The starting design is a nanobody of 113 residues, modelled against an anti-sigma factor antagonist from Alphaproteobacteria.

Target sequence: MELHESTQDGVTIIAPKGNINRATSPELQARLGPMVEEGRSVVVDLSEAATVSSAGLRVMFIIAKAAGENSKFVLASPNEMVADILNVTGFASLITVKDDVESAISYVNSQ

Starting nanobody: QVQLVESGGGLVQPGRSLRLSCAASGYTVADYLMAWYRQAPGKQRELVASIYLYDVTVYADSVKGRFTISRDNGKNTVYLQMNSLKPEDTAVYYCNVILDAYWGQGTQVTVSS

Folding the sequences together gives this model.
């Protein structure tokens, strides 16, 4: 899975490209898990994420639980279909979702 | 084959309780994100309750405090305890793995005087 990493205003941004599903989510977990466990806050830029499956939601939930209170794990810029998925599944009430990366960075840095 | 079978629906008076069951085969409910949805006539299917890993639960505002989702991993079954039922809870209730494309028959709940 293509994962672009960048840093903006001291915040790590990970941008997955394509589908977040059972085949691709293990790499997402392997990249993000250690970051949040060591206390880094991460924004996931979903602007190039085409879809999210149940397995993808499971992995993102596992990462969010690993972040706990010690770091922030925030989703940003979901497309209309992915945003719908996050809402109808109840996932958006468990994990912070922002409309764009700038809002997500502001949220992380205000905490 | 993977199957989810809903049961426990019925006709009840307002203020009464029902417990819905969702028996799974082919899934291990402990390993998946499970949810109850409902669909009233002429309305879109809506989330009622979901249960995530570590028994983290999410509820629709309209059912908070009245409904409880739970699971029994030993029986591979998910439950929805519905208390203080109201006429607006009338719908077909579906159990599903979150984002699974296949829906079962559902179980009808009718709350009426």
């Amino acid at each position: 899975m293509e994962l672009h990493e960048s840093t903006q205003d001291g915040v790590t941004i990970i941008a997955p490209k394509g589908n977040i599903n059972r085949a691709t989510s293990p790499e997402l977990q392997a990249r993000l898990g250690p970051m949040v466990e060591e206390g880094r806050s991460v924004v996931v830029d979903l602007s190039e994420a085409a879809t999210v499956s149940s397995a993808g939601l499971r992995v993102m939930f596992i990462i969010a639980k690993a972040a706990g209170e010690n770091s922030k794990f925030v989703l940003a810029s979901p497309n209309e279909m992915v945003a719908d998925i996050l809402n109808v599944t109840g996932f958006a009430s468990l994990i912070t979702v922002k409309d764009d990366v700038e809002s997500a960075i502001s949220y992380v840095n205000s905490q | 084959q993977v199957q989810l079978v809903e049961s426990g629906g019925g006709l009840v008076q307002p203020g009464r309780s029902l417990r819905l069951s969702c028996a799974a085969s082919g899934y291990t409910v402990a390993d998946y994100l499970m949810a109850w949805y409902r669909q009233a006539p002429g309305k879109q299917r809506e989330l009622v309750a979901s249960i995530y890993l570590y028994d983290v639960t999410v509820y629709a505002d309209s059912v908070k405090g009245r409904f409880t989702i739970s699971r029994d991993n030993g029986k591979n079954t998910v439950y929805l305890q519905m208390n203080s039922l109201k006429p607006e809870d009338t719908a077909v209730y579906y159990c599903n793995v979150i984002l699974d494309a296949y829906w079962g028959q559902g179980t009808q709940v009718t709350v009426s005087s």

All structures and binding outcomes here come from computation, and none has been measured. Residues are numbered sequentially along each chain, without an antibody numbering scheme.

The nanobody lies against a largely helical surface. In its CDR2 loop, Tyr52 rests against target Phe61, Phe91 and Leu94 and hydrogen-bonds to the backbone of target Thr89 and Phe91. Binder Leu53, Tyr54 and Val56 also gather around Phe61, while Val58 meets Leu94. In CDR1, Asp31 makes a backbone hydrogen bond to target Arg58, and Leu33 touches target Leu57. In CDR3, Ile98 and Leu99 reach target Ser54 and Thr89.

Each round is compared with the reference, the best design up to that point, beginning with this one.

## Round 1: position 54

The first substitution is asparagine in place of binder Tyr54. Predicted verdict: a loss. The tyrosine ring lies against target Phe61 and Lys65, and a short polar amide probably cannot cover the same surface. The variant has no reliable placement on the target, and the reference stands.

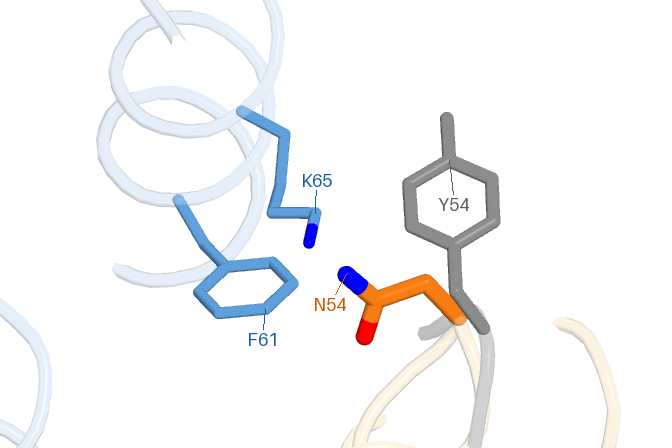
Asparagine in place of Tyr54, overlaid on the reference pose near target Phe61 and Lys65, with the old side chain gray, the new one orange and target residues blue. Each close-up shows one of several predicted models, with close polar atoms joined by dashes; the text follows the consensus of the predictions, so the two can differ.

## Round 2: positions 52, 54 and 97

Proline in place of binder Tyr52, phenylalanine in place of Tyr54 and leucine in place of Val97 are evaluated together, and the computed call is unfavorable. No dependable pose emerges, and the set is dropped. Val97 only grazes target Ser54, so a likelier cause is the loss of Tyr52's ring and hydrogen bonds, though the effects cannot be separated.

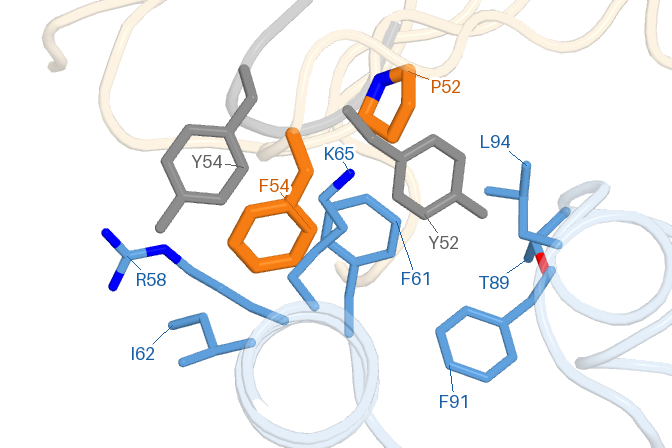
Proline at 52 and phenylalanine at 54, overlaid on the reference pose near target Phe61, Lys65, Phe91 and Leu94.

## Round 3: position 98

Put simply, asparagine in place of binder Ile98 is predicted to loosen the hold on the target. Isoleucine touches target Thr89 and makes a backbone hydrogen bond to target Ser54. Its nonpolar contact may matter in this setting, but the variant's pose is too uncertain to tell. Isoleucine stays.

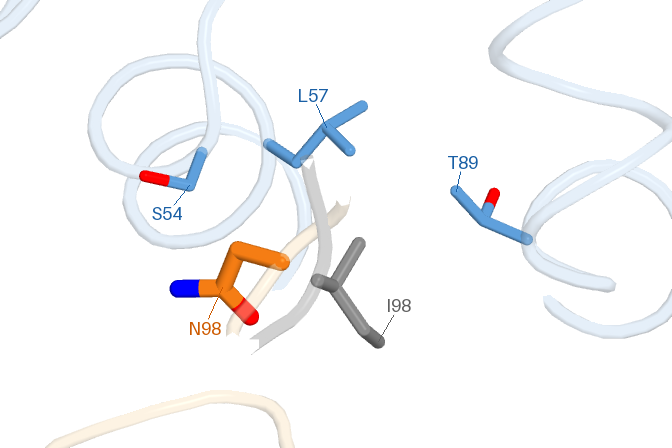
Asparagine in place of Ile98, with target Ser54, Leu57 and Thr89.

## Round 4: positions 33, 50 and 53

With glycine in place of binder Leu33, asparagine in place of Ser50 and threonine in place of Leu53, we would expect weaker binding than the reference's. Ser50 hardly meets target Thr89, but Leu33 covers target Leu57, and Leu53 covers target Arg58, Phe61 and Ile62. Shrinking both leucines plausibly removes too much hydrophobic surface. The variant finds no clear pose and is set aside.

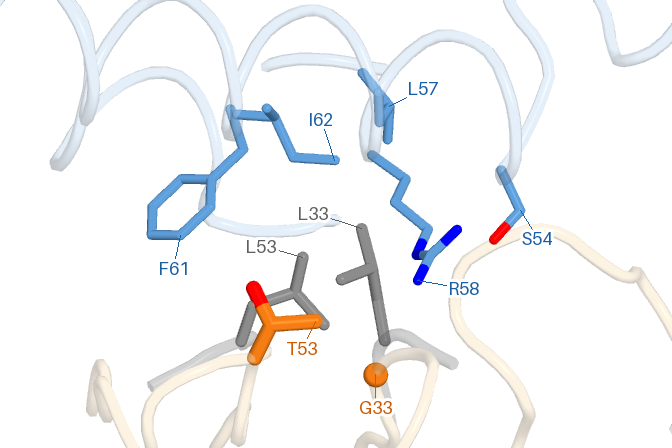
Threonine at 53 and glycine at 33, overlaid on the reference pose near target Leu57, Arg58, Phe61 and Ile62.

## Round 5: positions 31, 54 and 98

Next come serine in place of binder Asp31, phenylalanine in place of Tyr54 and arginine in place of Ile98. Predicted verdict: a loss. The set removes a negative charge near target Arg58 and puts a positive one where isoleucine meets target Thr89. Either could be costly, but without a trustworthy pose the cause remains open. None is kept.

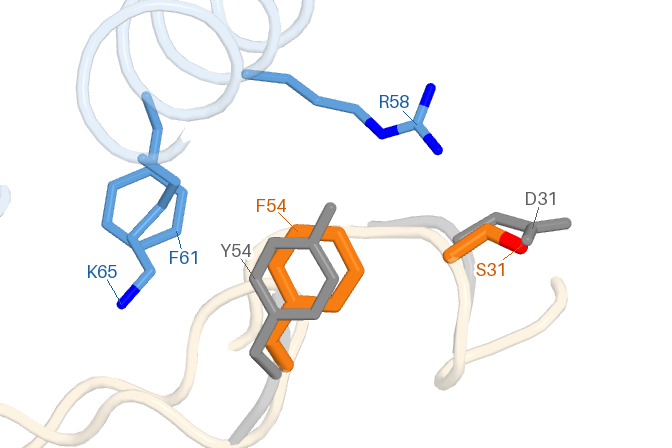
Phenylalanine at 54 and serine at 31, overlaid on the reference pose near target Arg58, Phe61 and Lys65.

## Round 6: position 52

Tryptophan in place of binder Tyr52 is evaluated, and the computed call is strongly favorable. The larger ring keeps target Phe61, Phe91 and Leu94 and extends to Leu57 and Thr89. Tyrosine's hydrogen bonds disappear, although binder Ser50 now bonds to the backbone of target Thr89. Binder Ile98 loses its bond to target Ser54, and Leu99 its contact with Leu57. Fuller coverage of the hydrophobic patch appears to outweigh these losses, and the variant becomes the reference.

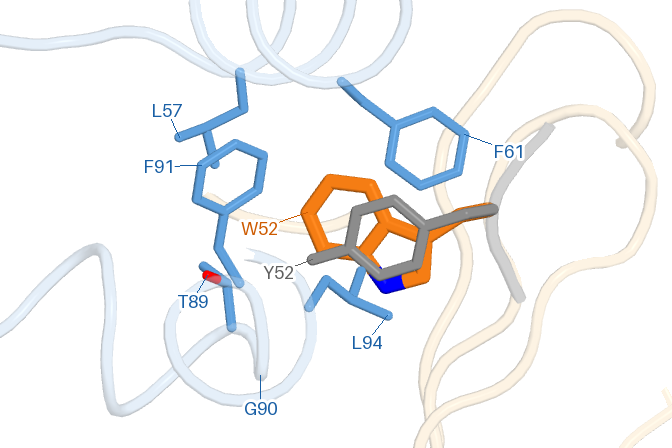
Tryptophan in place of Tyr52, among target Leu57, Phe61, Thr89, Phe91 and Leu94.

## Round 7: position 54

Tryptophan in place of binder Tyr54 is predicted to make the nanobody hold more tightly. It retains target Phe61 and Lys65 and adds Ile62. A broad ring can lie against both an aromatic neighbour and the hydrocarbon stem of a lysine, which would also explain asparagine's poorer showing here. Trp54 is carried forward.

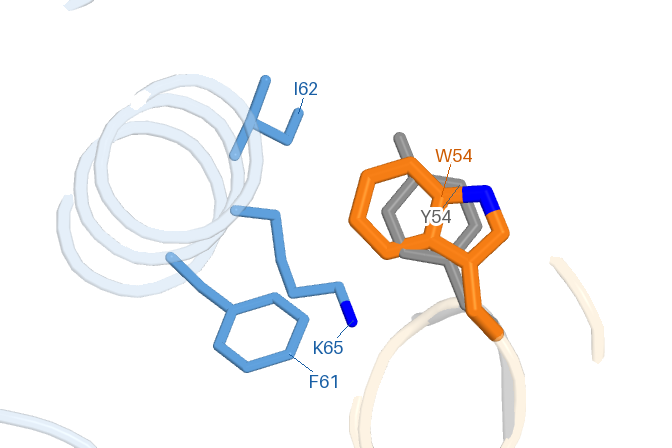
Tryptophan in place of Tyr54, with target Phe61, Ile62 and Lys65.

## Round 8: positions 31 and 33

For proline in place of binder Asp31 and methionine in place of Leu33, we would expect stronger binding than the reference's. Proline preserves the backbone hydrogen bond to target Arg58. Leu33 by now only skims the target, whereas the longer, flexible methionine settles against target Ser54 and Arg58. Binder Val58 also gains target Ser93, and Leu99 regains Leu57. Closer packing may explain the gain, but neither substitution can be credited alone. Both enter the reference.

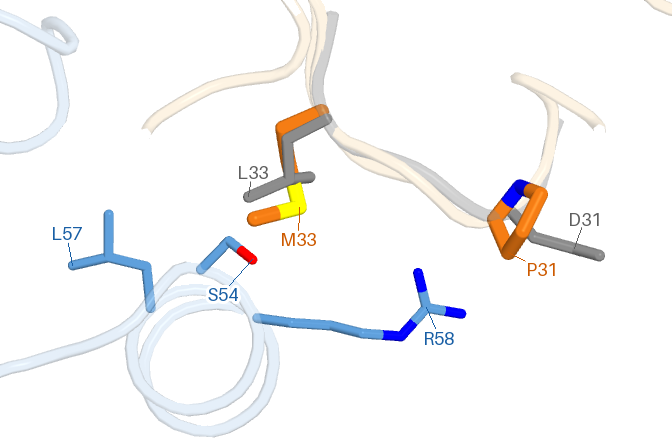
Methionine at 33 and proline at 31, with target Ser54, Leu57 and Arg58.

## Round 9: positions 32 and 54

This round pairs tryptophan in place of binder Tyr32 with tyrosine in place of Trp54. Predicted verdict: a large loss. Tyr32 has no consistent contact, while Trp32 reaches target Leu57 and Arg58. However, binder Pro31 and Met33 both lose Arg58, and Tyr54 gives up target Ile62. The pair reverses an earlier gain and may crowd CDR1 around the arginine. It is discarded.

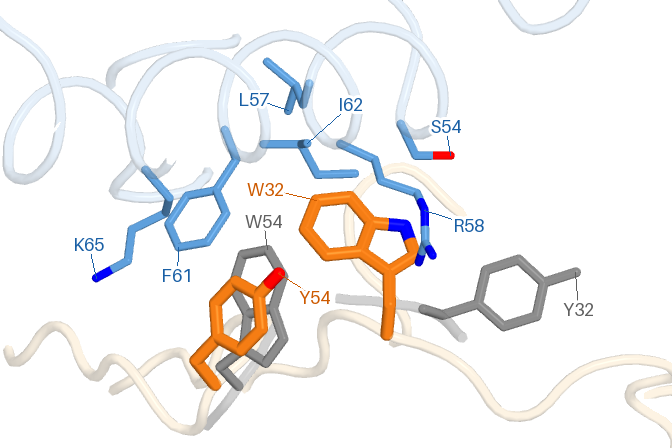
Tyrosine at 54 and tryptophan at 32, with target Leu57, Arg58, Phe61, Ile62 and Lys65.

## Round 10: position 98

Asparagine in place of binder Ile98 is evaluated on the present reference, and the computed call is unfavorable. It trades contact with target Thr89 for a backbone hydrogen bond to target Ser54. Binder Tyr32 now engages Ser54 and Arg58, while Pro31 and Met33 lose their hold on that helix. The exchange apparently costs more than it returns, so the reference is unchanged.

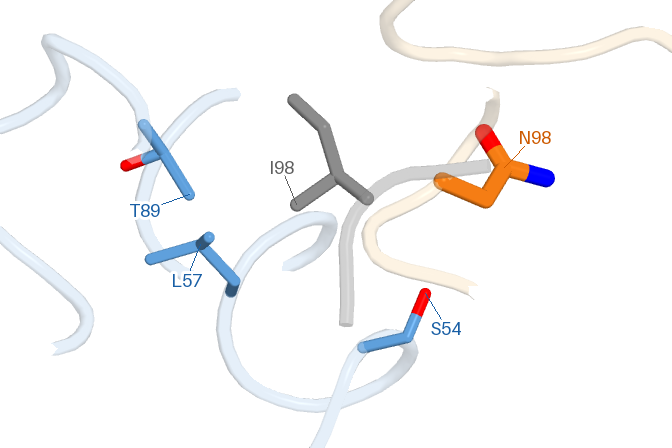
Asparagine in place of Ile98, beside target Ser54, Leu57 and Thr89.

## Round 11: position 31

Put simply, glutamine in place of binder Pro31 leaves predicted binding about as it was. The hydrogen bond to target Arg58 persists, as it has with aspartate and proline. Because it uses the binder's backbone, the side chain seems to matter little. Proline is retained.

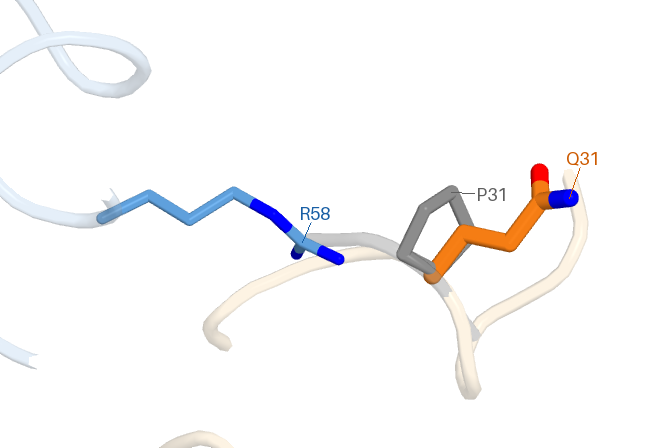
Glutamine in place of Pro31, with target Arg58.

## Round 12: positions 31 and 52

With arginine in place of binder Pro31 and aspartate in place of Trp52, we would expect far weaker binding than the reference's. The variant cannot be placed with confidence and is dropped. Aspartate offers a small, charged group to the hydrophobic patch around target Phe61 and Phe91, a probable penalty. The new arginine might also repel target Arg58.

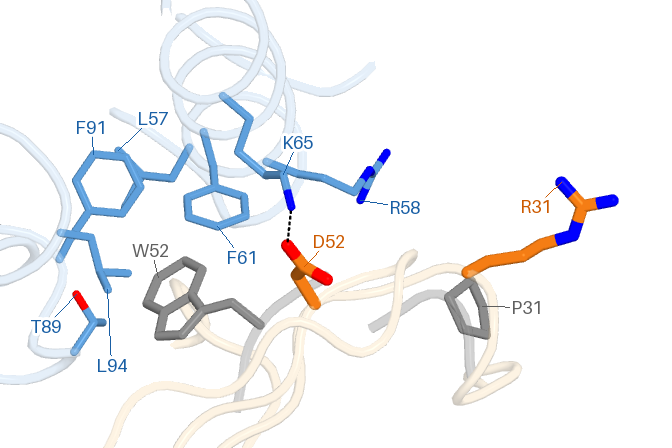
Aspartate at 52 and arginine at 31, with target Arg58, Phe61, Phe91 and Leu94.

## Round 13: positions 33, 52 and 54

Here the binder takes leucine in place of Met33, leucine in place of Trp52 and tyrosine in place of Trp54. Predicted verdict: a large loss. The pose becomes uncertain, and the reference stands. Both rings beside target Phe61 give way to smaller groups, suggesting that hydrophobic character needs sufficient size too, though the change at 33 may contribute.

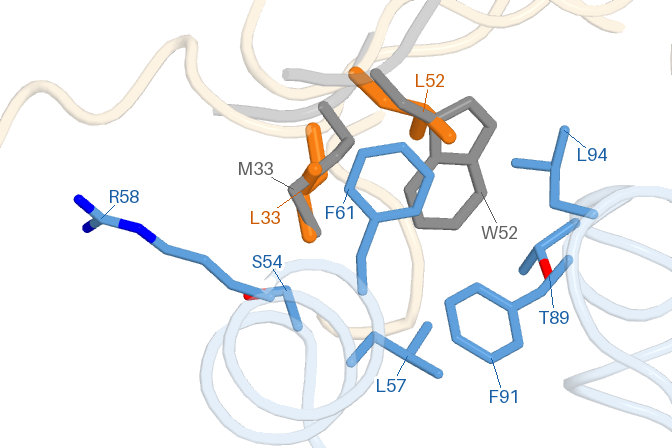
Leucine at 52 and at 33, with target Ser54, Leu57, Arg58, Phe61 and Phe91.

## Round 14: positions 50, 52 and 98

Glycine in place of binder Ser50, tyrosine in place of Trp52 and serine in place of Ile98 are evaluated, and the computed call is strongly unfavorable. All three original side chains meet target Thr89, Ser50 through a hydrogen bond. Trimming them together probably leaves that region poorly held. No convincing pose results, and none is adopted.

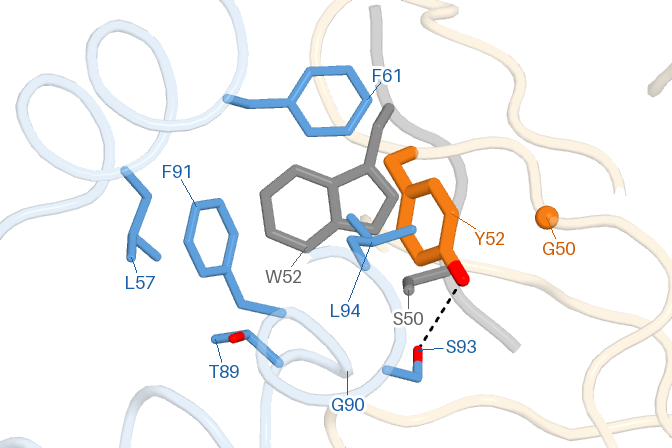
Tyrosine at 52 and glycine at 50, with target Leu57, Phe61, Thr89, Phe91 and Leu94.

## Round 15: positions 32, 33 and 98

Tryptophan in place of binder Tyr32, phenylalanine in place of Met33 and asparagine in place of Ile98 are together predicted to tighten the nanobody's hold. Trp32 covers target Ser54, Leu57 and Arg58, much of it formerly Met33's territory. Phe33 takes over target Thr89 from Ile98, and Asn98 makes a backbone hydrogen bond to Ser54. Binder Leu47 gains Thr89 and Val56 gains target Leu94, while Pro31 and Leu53 lose Arg58 and Val58 loses target Ser93.

Trp32 and Asn98 have each appeared in poorer variants. A reasonable inference is that here each residue covers what another vacates. All three join the reference.

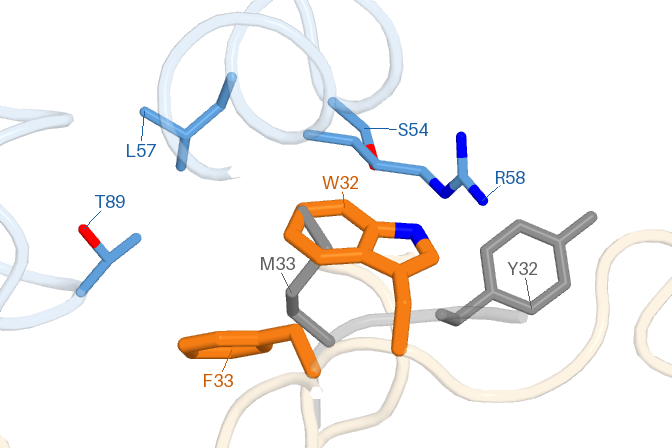
Phenylalanine at 33 and tryptophan at 32, with target Ser54, Leu57, Arg58 and Thr89.

## Round 16: positions 54, 58 and 98

For phenylalanine in place of binder Trp54, isoleucine in place of Val58 and phenylalanine in place of Asn98, we would expect much weaker binding than the reference's. Positions 54 and 58 keep their partners, but Phe98 merely brushes target Ser54, without the hydrogen bond. Binder Leu47 loses target Val88 and Thr89, and Val56 loses Leu94, though Leu53 regains Arg58. The interface seems to loosen at several points, with no single cause evident. The set is rejected.

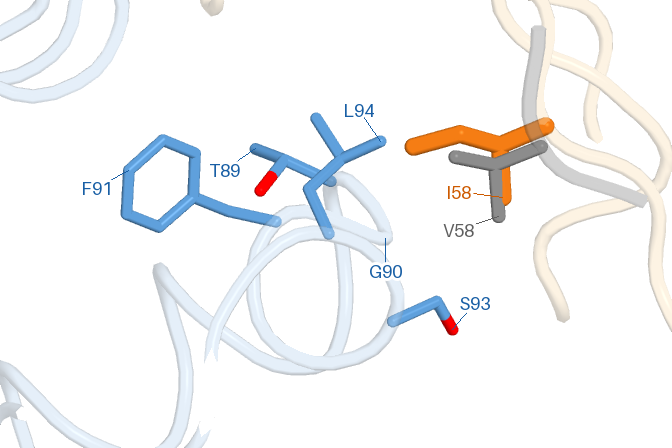
Isoleucine in place of Val58, with target Gly90, Ser93 and Leu94.

## Round 17: position 52

The substitution is methionine in place of binder Trp52. Predicted verdict: a large loss. Methionine still reaches target Phe61, Phe91 and Leu94 but misses Leu57 and Thr89, as tyrosine's ring did. Binder Leu47 also loses Thr89, and new contacts from Trp32 to Phe91 and Leu99 to Leu57 do not compensate. A slender chain apparently cannot fill the space of the double ring, so tryptophan stays.

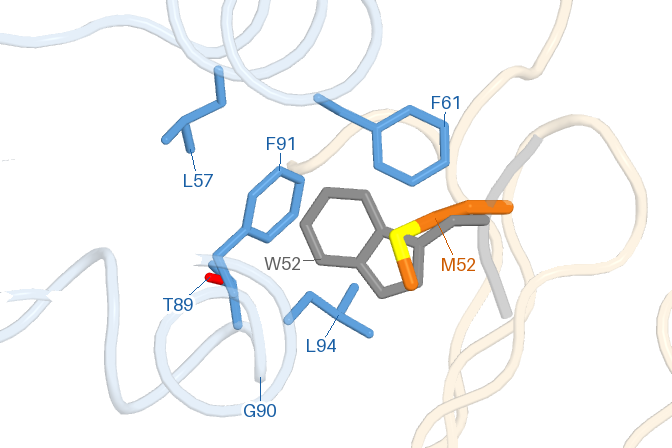
Methionine in place of Trp52, among target Leu57, Phe61, Thr89, Phe91 and Leu94.

## What the predictions favor

The best design comes from round 15 and carries Pro31, Trp32, Phe33, Trp52, Trp54 and Asn98. It has a confidently modelled interface and is predicted to bind far better than the starting nanobody.

Final sequence: QVQLVESGGGLVQPGRSLRLSCAASGYTVAPWFMAWYRQAPGKQRELVASIWLWDVTVYADSVKGRFTISRDNGKNTVYLQMNSLKPEDTAVYYCNVNLDAYWGQGTQVTVSS

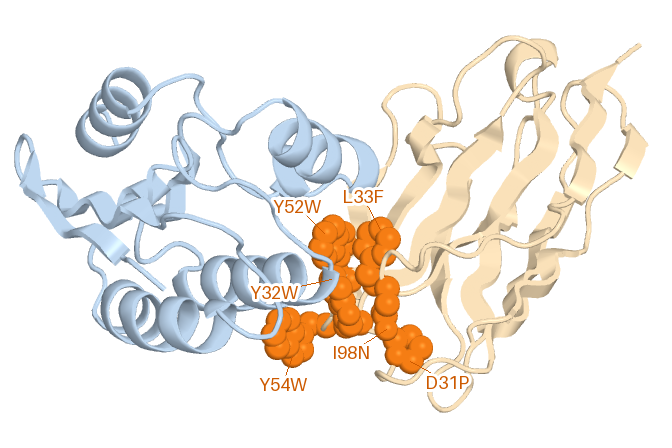
The final complex, with the target pale blue, the binder pale orange and side chains that differ from the start as orange spheres.

The predictions favor broad aromatic coverage of the target's hydrophobic patch. Tryptophan at binder position 52 has the strongest support, spanning target Leu57, Phe61, Thr89, Phe91 and Leu94. A second tryptophan at 54 suits target Phe61 and Lys65, with binder Leu53, Val56 and Val58 supplying nonpolar contacts alongside.

Around target Ser54, Arg58 and Thr89, the preference is for a combination: binder Trp32, Phe33 and Asn98, supported by Leu99. Exposed target backbone finds polar partners, with binder Ser50 bonding to Thr89 and framework Tyr37 to Val88, beside the nonpolar contact from Leu47. Position 31 accepts either proline or glutamine in the setting tested.

The changes to avoid are smaller or charged side chains at binder position 52, a short polar one at 54, and asparagine at 98 without accompanying changes in CDR1.